# Notebook: a two-helix minibinder on a carrier protein

## How the starting design sits

The target is a phosphopantetheine-binding protein from Nocardia, a carrier protein whose S37 lies in the conserved motif that takes up the phosphopantetheine arm.

Target sequence: MAGIHEQLTALFVEDLRIERSRITPQTHLVADLGFDSLAFKITLSSIEARFAVKPPEQAAMECTTFDELALLVEECVRAQGVDRSVEPDAG

The binder is a 64-residue minibinder with two helices.

Starting design: DNSAANLSGESIDIFESIFKRIFNELYEANGGESLSDEEEREIKIEAWEAAKPEFRKVIAAMKA

Structure prediction before any mutation:
């Protein structure tokens, strides 16, 4: 948990050029950081690049705060890391 | 074809469009430029929450 939040913070700082001090669990992506469609697209691309997961766009857009987005990424990483990262013959 | 909500970024653009419309309506209804930063923030949050159900309806209609 703490690892994903820290990594997502770094993503925001490095890829979106957001000051680290403005990133808290309660930070509202749109209301506080002014995210527009481009910022969300960059964020999702960076998440895929850094975490090797591809969160559904609808789920990502429903994340209101930084913490909610981080939790979505954690769920995606956890689901991927359990197994089943290859062919669907794990029956 | 994949020009629908599943294409890279289209659903994000749709959400932003809905959000901006609702935000502008609330912003003007509540005083516009005379709003404090905190009041504007609260209106953005309200608009964001209101945009979610409309977004879901639009996406569902595109999938139908």
């Amino acid at each position: 948990m703490a690892g994903i939040h820290e990594q997502l913070t770094a993503l925001f700082v490095e890829d979106l050029r957001i000051e680290r001090s403005r990133i808290t669990p309660q930070t509202h992506l749109v209301a506080d950081l002014g995210f527009d469609s481009l910022a969300f697209k960059i964020t999702l691309s960076s998440i895929e690049a850094r975490f090797a997961v591809k969160p559904p766009e609808q789920a990502a857009m429903e994340c209101t705060t930084f913490d909610e987005l981080a939790l979505l990424v954690e769920e995606c990483v956890r689901a991927q890391g359990v197994d089943r990262s290859v062919e669907p013959d794990a029956g | 074809d994949n020009s629908a909500a599943n294409l890279s970024g289209e659903s994000i653009d749709i959400f932003e469009s809905i959000f901006k419309r609702i935000f502008n309506e609330l912003y003007e209804a509540n005083g516009g430029e005379s709003l404090s930063d905190e009041e504007e923030r609260e209106i953005k949050i309200e608009a964001w929450e209101a945009a979610k159900p409309e977004f879901r309806k639009v996406i569902a209609a595109m999938k139908a």

Every structure and every outcome below is a computer prediction; nothing here has been measured in an assay.

On the binder's first helix, I12 lies against the target's S37, F40, K41 and M61, while D13 forms a salt bridge with K41. F15 touches M61, F19 touches V30, and E16 hydrogen-bonds to S37 although the like-charged D36 is close by. On the second helix, R41 pairs with the target's D32, I45 rests on H28 and A31, and W48 spans V30, F40, M61 and T64. Further along, K52 and R56 both engage E62, and F55 meets Q58 and M61. The loop before the first helix adds a hydrogen bond from G9's backbone to E57.

## Around T64, S37 and D32

Step 1 makes the edits E49D and K52V. E49 hydrogen-bonds to the target's T64; K52 does the same and also reaches E62, including its backbone. The edited design is expected to be a weaker binder, and its placement is too uncertain for new contacts to be read. A likely factor is that valine has neither the charge nor the hydrogen-bonding ability that lysine offers E62.

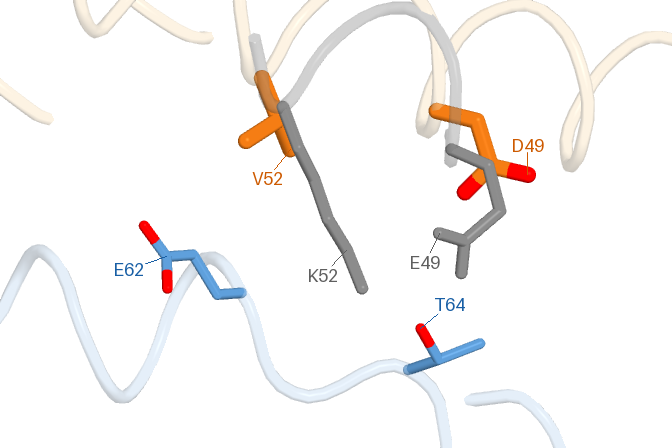
Close-up of K52V and E49D, with the target's E62 and T64; the old side chains are gray, the new ones orange and the target's residues blue. Each close-up shows one of several predicted models, with close polar atoms joined by dashes; the description keeps to bonds found in a majority of the models.

Step 2 pairs F15Y with E16R. F15 touches the target's M61, and E16 bonds to S37 near the acidic D36. Together the edits are predicted to be harmful, again without a dependable pose. Charge alone would suggest that arginine suits D36, so the reason stays open.

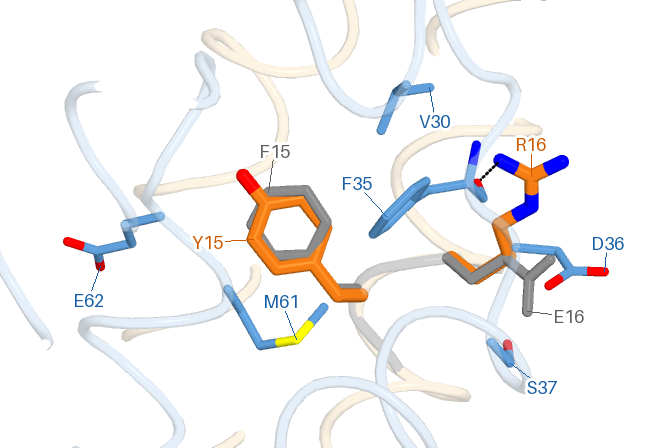
Close-up of E16R and F15Y, with target residues including D36, S37 and M61.

Step 3 brings R41Q and I45V. R41 holds the salt bridge to the target's D32, and I45 covers H28 and A31. The modelled interface deteriorates. Q41 now lies on A31 and its side chain bonds to that residue's backbone, V45 keeps A31 but not H28, and the binder's F19 and K44 lose their contacts with V30 and A31. Neutral glutamine cannot replace the salt bridge, which probably contributes.

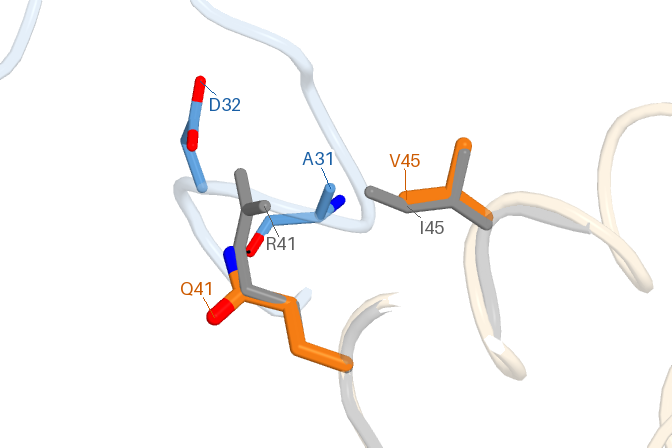
Close-up of R41Q and I45V, with the target's A31 and D32 and the old binder laid onto the new pose.

## The K41 and M61 side

Step 4 combines D13G with E49D. D13 is the partner of the target's K41, and E49 bonds to T64. This version is expected to be a weaker binder, with no trustworthy view of its contacts. Glycine has no side chain with which to answer K41's charge, a plausible part of the loss.

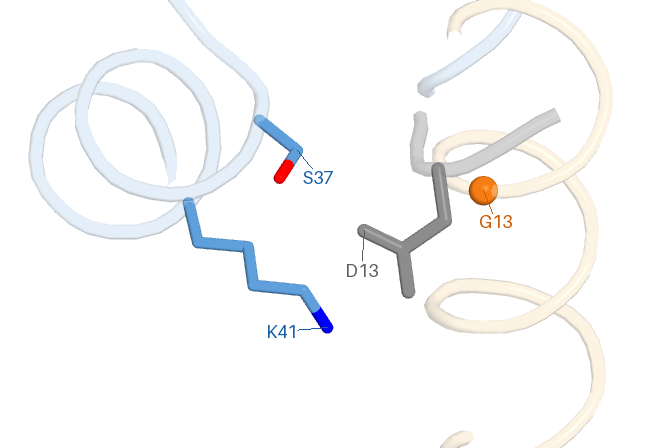
Close-up of D13G, with the target's S37 and K41.

Step 5 tries F15Y again, now beside E49K. The residues replaced touch the target's M61 and T64 respectively. The pair is predicted to be harmless, neither gain nor loss, so the best design so far is kept. Y15 still meets M61, perhaps because tyrosine retains the aromatic ring. K49 finds no lasting partner, and three contacts elsewhere disappear: K52 with T64, F55 with M61 and I59 with Q58.

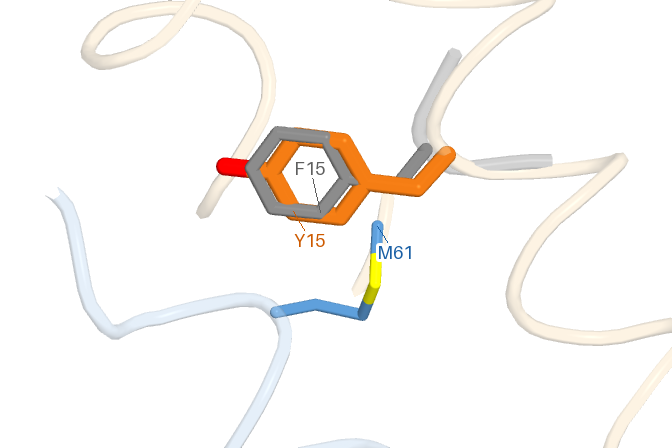
Close-up of F15Y, with the target's M61.

Step 6 edits S11N and D13E. S11 hydrogen-bonds to the target's E57, and D13 pairs with K41. The predicted binding is essentially unchanged, and the edits are not carried forward. N11 has only a marginal contact with E57, while E13 keeps the salt bridge and also lies along K41, as expected of a side chain with the same charge and slightly more length.

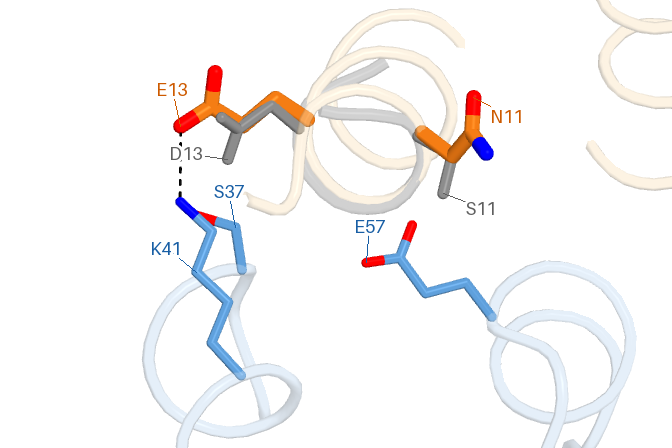
Close-up of D13E and S11N, with the target's S37, K41 and E57.

Step 7 changes three residues: F19H, R41H and I45E. They contact, in turn, the target's V30, D32, and the H28 and A31 pair. The modelled interface deteriorates severely, and no reliable pose remains. I45E puts a charged group where a nonpolar one lay against A31, which may be one cause among the three.

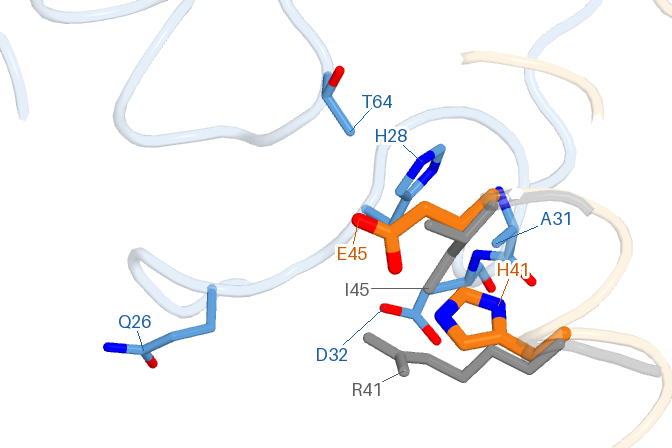
Close-up of R41H and I45E, with target residues including H28, A31 and D32 and the variant laid onto the earlier design's pose.

Step 8 makes I12M and I59M. I12 covers the target's S37, F40, K41 and M61; I59 sits on Q58. The result is predicted to be harmless, about level with the best design so far, which stays in place. M12 keeps all of its predecessor's contacts and adds L44 and E57, consistent with a long, nonpolar side chain. M59 loses its hold on Q58.

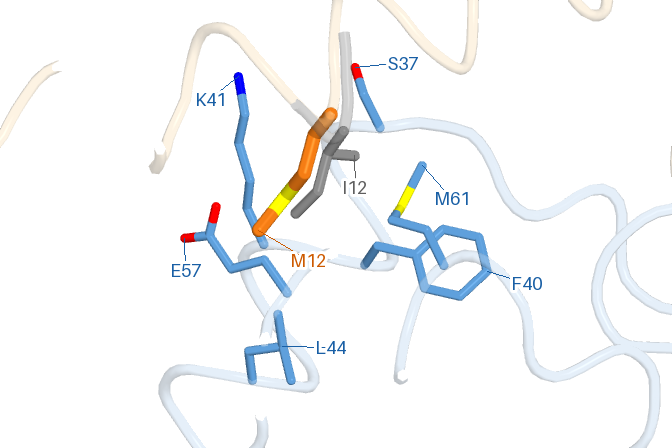
Close-up of I12M, with target residues including F40, K41, L44 and M61.

## The surface around S37

Step 9 edits E16M, F19Y and A64Q. E16 bonds to the target's S37 but sits near the like-charged D36, F19 lies on V30, and A64 has no steady contact. The new version is expected to be a stronger binder, and all three edits are carried forward. M16 lies against D36, S37 and F40, Y19 keeps V30, and Q64 still touches nothing steadily. Replacing a repelled acid with a nonpolar side chain that can cover F40 probably helps, though the edits are not separated. F55 loses M61, and I59 loses Q58.

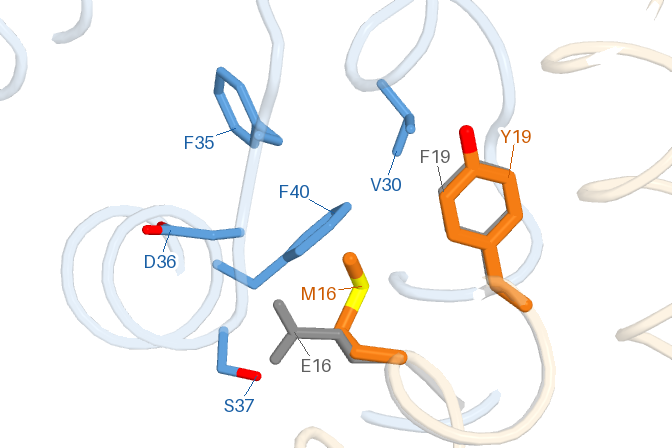
Close-up of E16M and F19Y, with target residues including V30, D36, S37 and F40.

Step 10 builds on that with F15H and M16F. F15 touches the target's M61, and M16 covers D36, S37 and F40. The modelled interface improves again, and both edits are kept. H15 holds M61, F16 adds V30 and F35 to its predecessor's contacts, and F55 regains M61. The broad aromatic ring of F16 is a likely contributor.

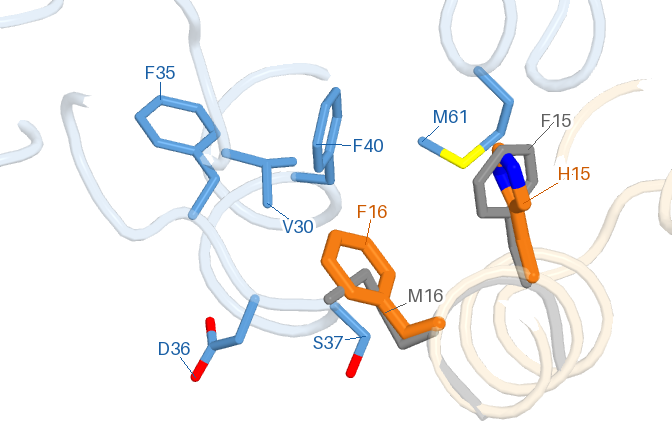
Close-up of M16F and F15H, with target residues including V30, F35, F40 and M61.

Step 11 makes F16Q and K52L. F16 spans the target's V30, F35, D36, S37 and F40; K52 engages E62 and T64. The pair is predicted to be harmful. Q16 reaches only D36 and S37, L52 lies on E62 without the hydrogen bonds, and E49 lets go of T64. Polar glutamine is a poorer match for the nonpolar residues F16 covered, a probable part of the cost.

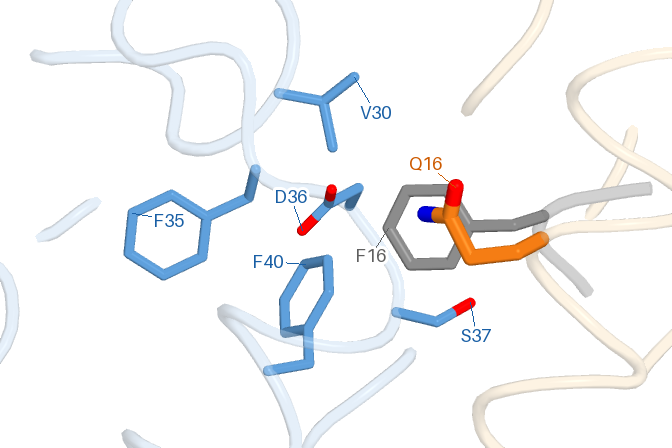
Close-up of F16Q, with the target's V30, F35, D36, S37 and F40.

Step 12 joins F16K to W48T. F16 has the same five partners, and W48 touches the target's V30, F40, M61 and T64 and bonds to C63's backbone. This design is expected to be a weaker binder. K16 keeps only S37, and T48 just grazes V30 and T64. Threonine is much smaller than tryptophan, which fits the lost coverage.

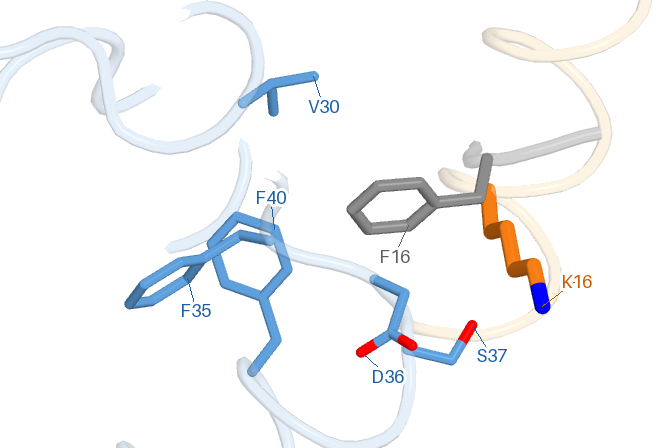
Close-up of F16K, with the target's V30, F35, D36, S37 and F40.

Step 13 sets I12W beside R41N. I12 covers the target's S37, F40, K41, E57 and M61; R41 pairs with D32 and bonds to H28. The modelled interface deteriorates, even though W12 keeps every contact and adds L44 and A60. N41 lies on A31 and hydrogen-bonds to D32, but being neutral it cannot form the salt bridge, a possible reason that added contacts do not pay.

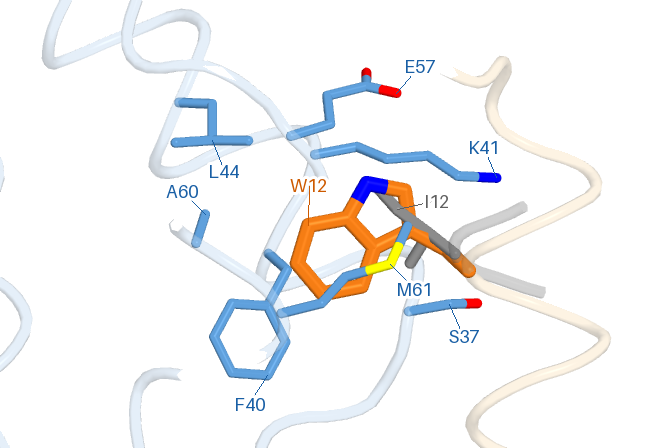
Close-up of I12W, with target residues including F40, K41, L44, A60 and M61.

## The E57 loop and V30

Step 14 edits L7A and R56N. L7 rests on the target's E57, and R56 forms a salt bridge with E62. The change is predicted to be harmless, and the best design so far stands. A7 has no steady contact, N56 only brushes E62, and F55 loses M61. K52 also serves E62, which may soften the loss of R56's charge.

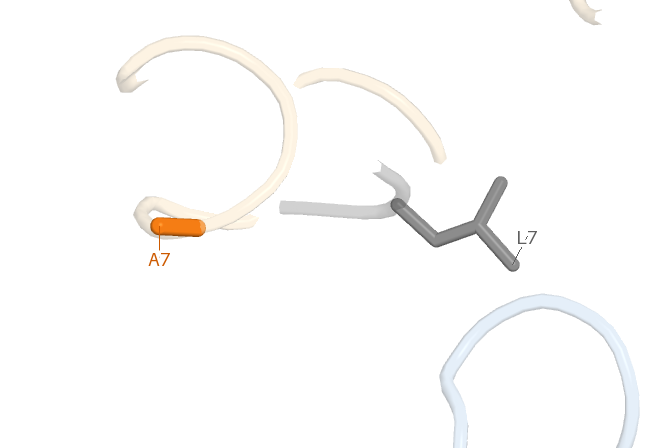
Close-up of L7A, with the old binder laid onto the new pose and no target residue near enough to be drawn.

Step 15 makes S8E and W48V. S8 has only a slight contact with the target's E57, while W48 covers V30, F40, M61 and T64 and bonds to C63's backbone. The result is expected to be a far stronger binder, and both edits are carried forward. E8 gains a salt bridge with K54, a favorable pairing of charges, despite E48's like charge nearby. V48 touches only H28 and V30, so contacts alone do not explain the size of the gain.

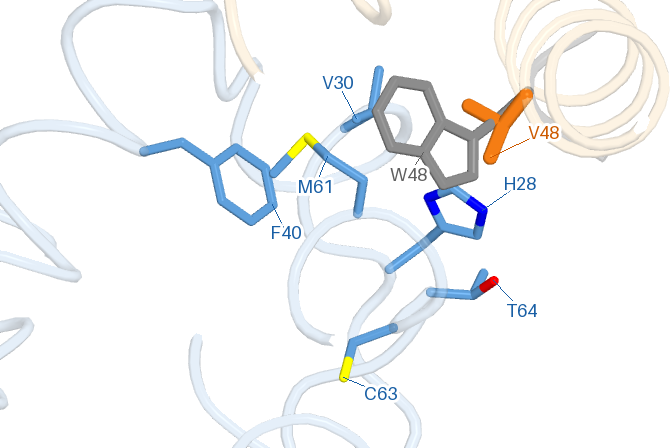
Close-up of W48V, with target residues including H28, V30, F40 and M61.

## Across both helices

Step 16 edits I12M, R41W and F55L. I12 covers the same five target residues as before, R41 pairs with D32, and F55 touches Q58 and M61. The combination is predicted to be severely harmful, with no dependable pose. Tryptophan lacks the charge that answers D32, one likely factor.

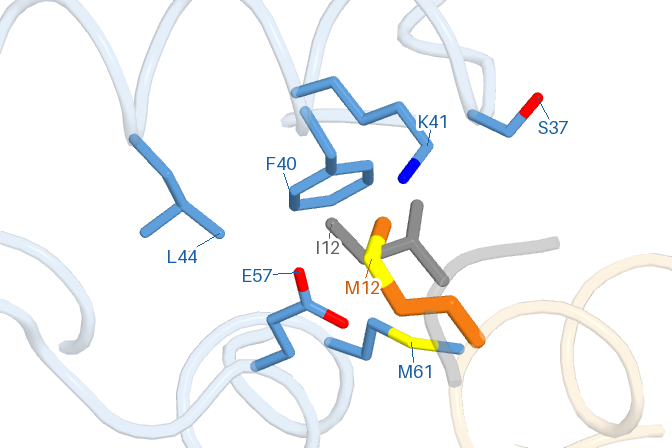
Close-up of I12M, with target residues including F40, K41, L44 and M61.

Step 17 brings F16R, K44F and E49D. F16 now reaches the target's M61 as well as its five earlier partners, K44 lies on A31, and E49 bonds to T64. The modelled interface deteriorates greatly, and its contacts cannot be read with confidence. Charged arginine is a poor substitute for a ring resting among nonpolar residues, which may account for part of this.

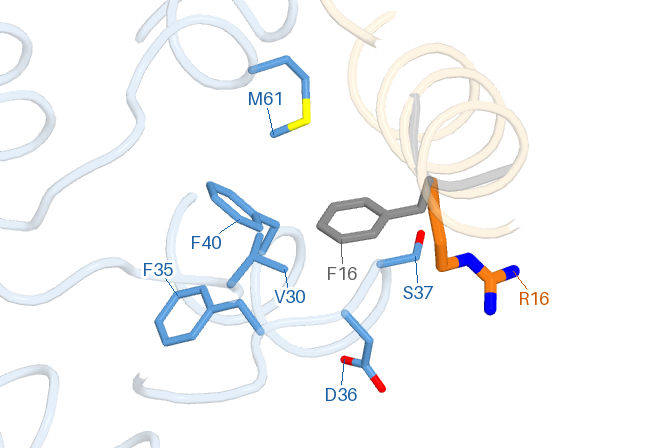
Close-up of F16R, with target residues including V30, F35, F40 and M61 and the variant laid onto the earlier design's pose.

Step 18 makes I12L, V48I and I59P. I12 keeps its five partners, V48 touches the target's H28 and V30, and I59 rests on Q58. The new version is expected to be a far weaker binder. L12 retains every contact, I48 keeps only V30, and P59 has none; G9 also loses E57, and F16 loses M61. Proline tends to disrupt helices, so I59P is a reasonable suspect.

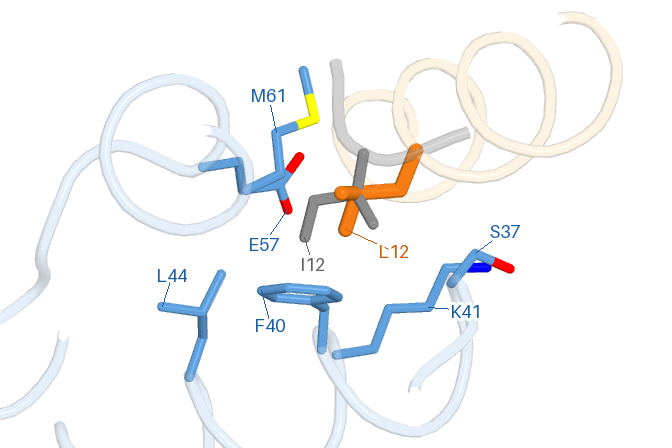
Close-up of I12L, with target residues including F40, K41, L44 and M61.

The best design overall is the one from step 15. It differs from the start by S8E, F15H, E16F, F19Y, W48V and A64Q, and is predicted to bind far more strongly.

Final design: DNSAANLEGESIDIHFSIYKRIFNELYEANGGESLSDEEEREIKIEAVEAAKPEFRKVIAAMKQ

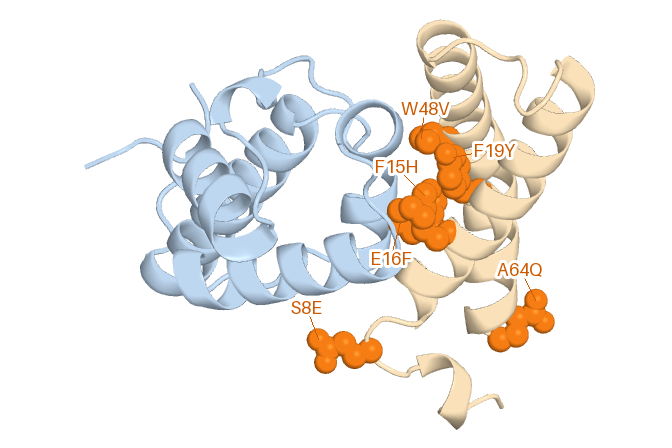
The whole final complex, with the target pale blue, the binder pale orange and the side chains that differ from the start shown as orange spheres.

## What this target wants from a binder

The predictions favor a nonpolar, preferably aromatic side chain at binder position 16, over the target's V30, F35, S37 and F40. Methionine and then phenylalanine appear in improving steps, while glutamine, lysine and arginine appear only in losing ones. Position 12 also suits a nonpolar residue against F40, K41 and M61, but isoleucine's larger replacements never bring a gain, even with more contacts.

Charge matters at the edges. R41 facing D32 looks worth keeping: glutamine, histidine, asparagine and tryptophan all come with losses. So do valine and leucine at K52, which faces E62. An acid at position 13 suits K41, and glutamate serves as well as aspartate there.

Position 15 accepts different aromatic rings beside M61. Position 48 does well with valine in the final setting, though S8E arrived with it. Best avoided are a charge at position 45, proline at 59 and E49D, which is present in three losing steps. Most of these edits were tried in company, so each lesson is a lean, not a proof.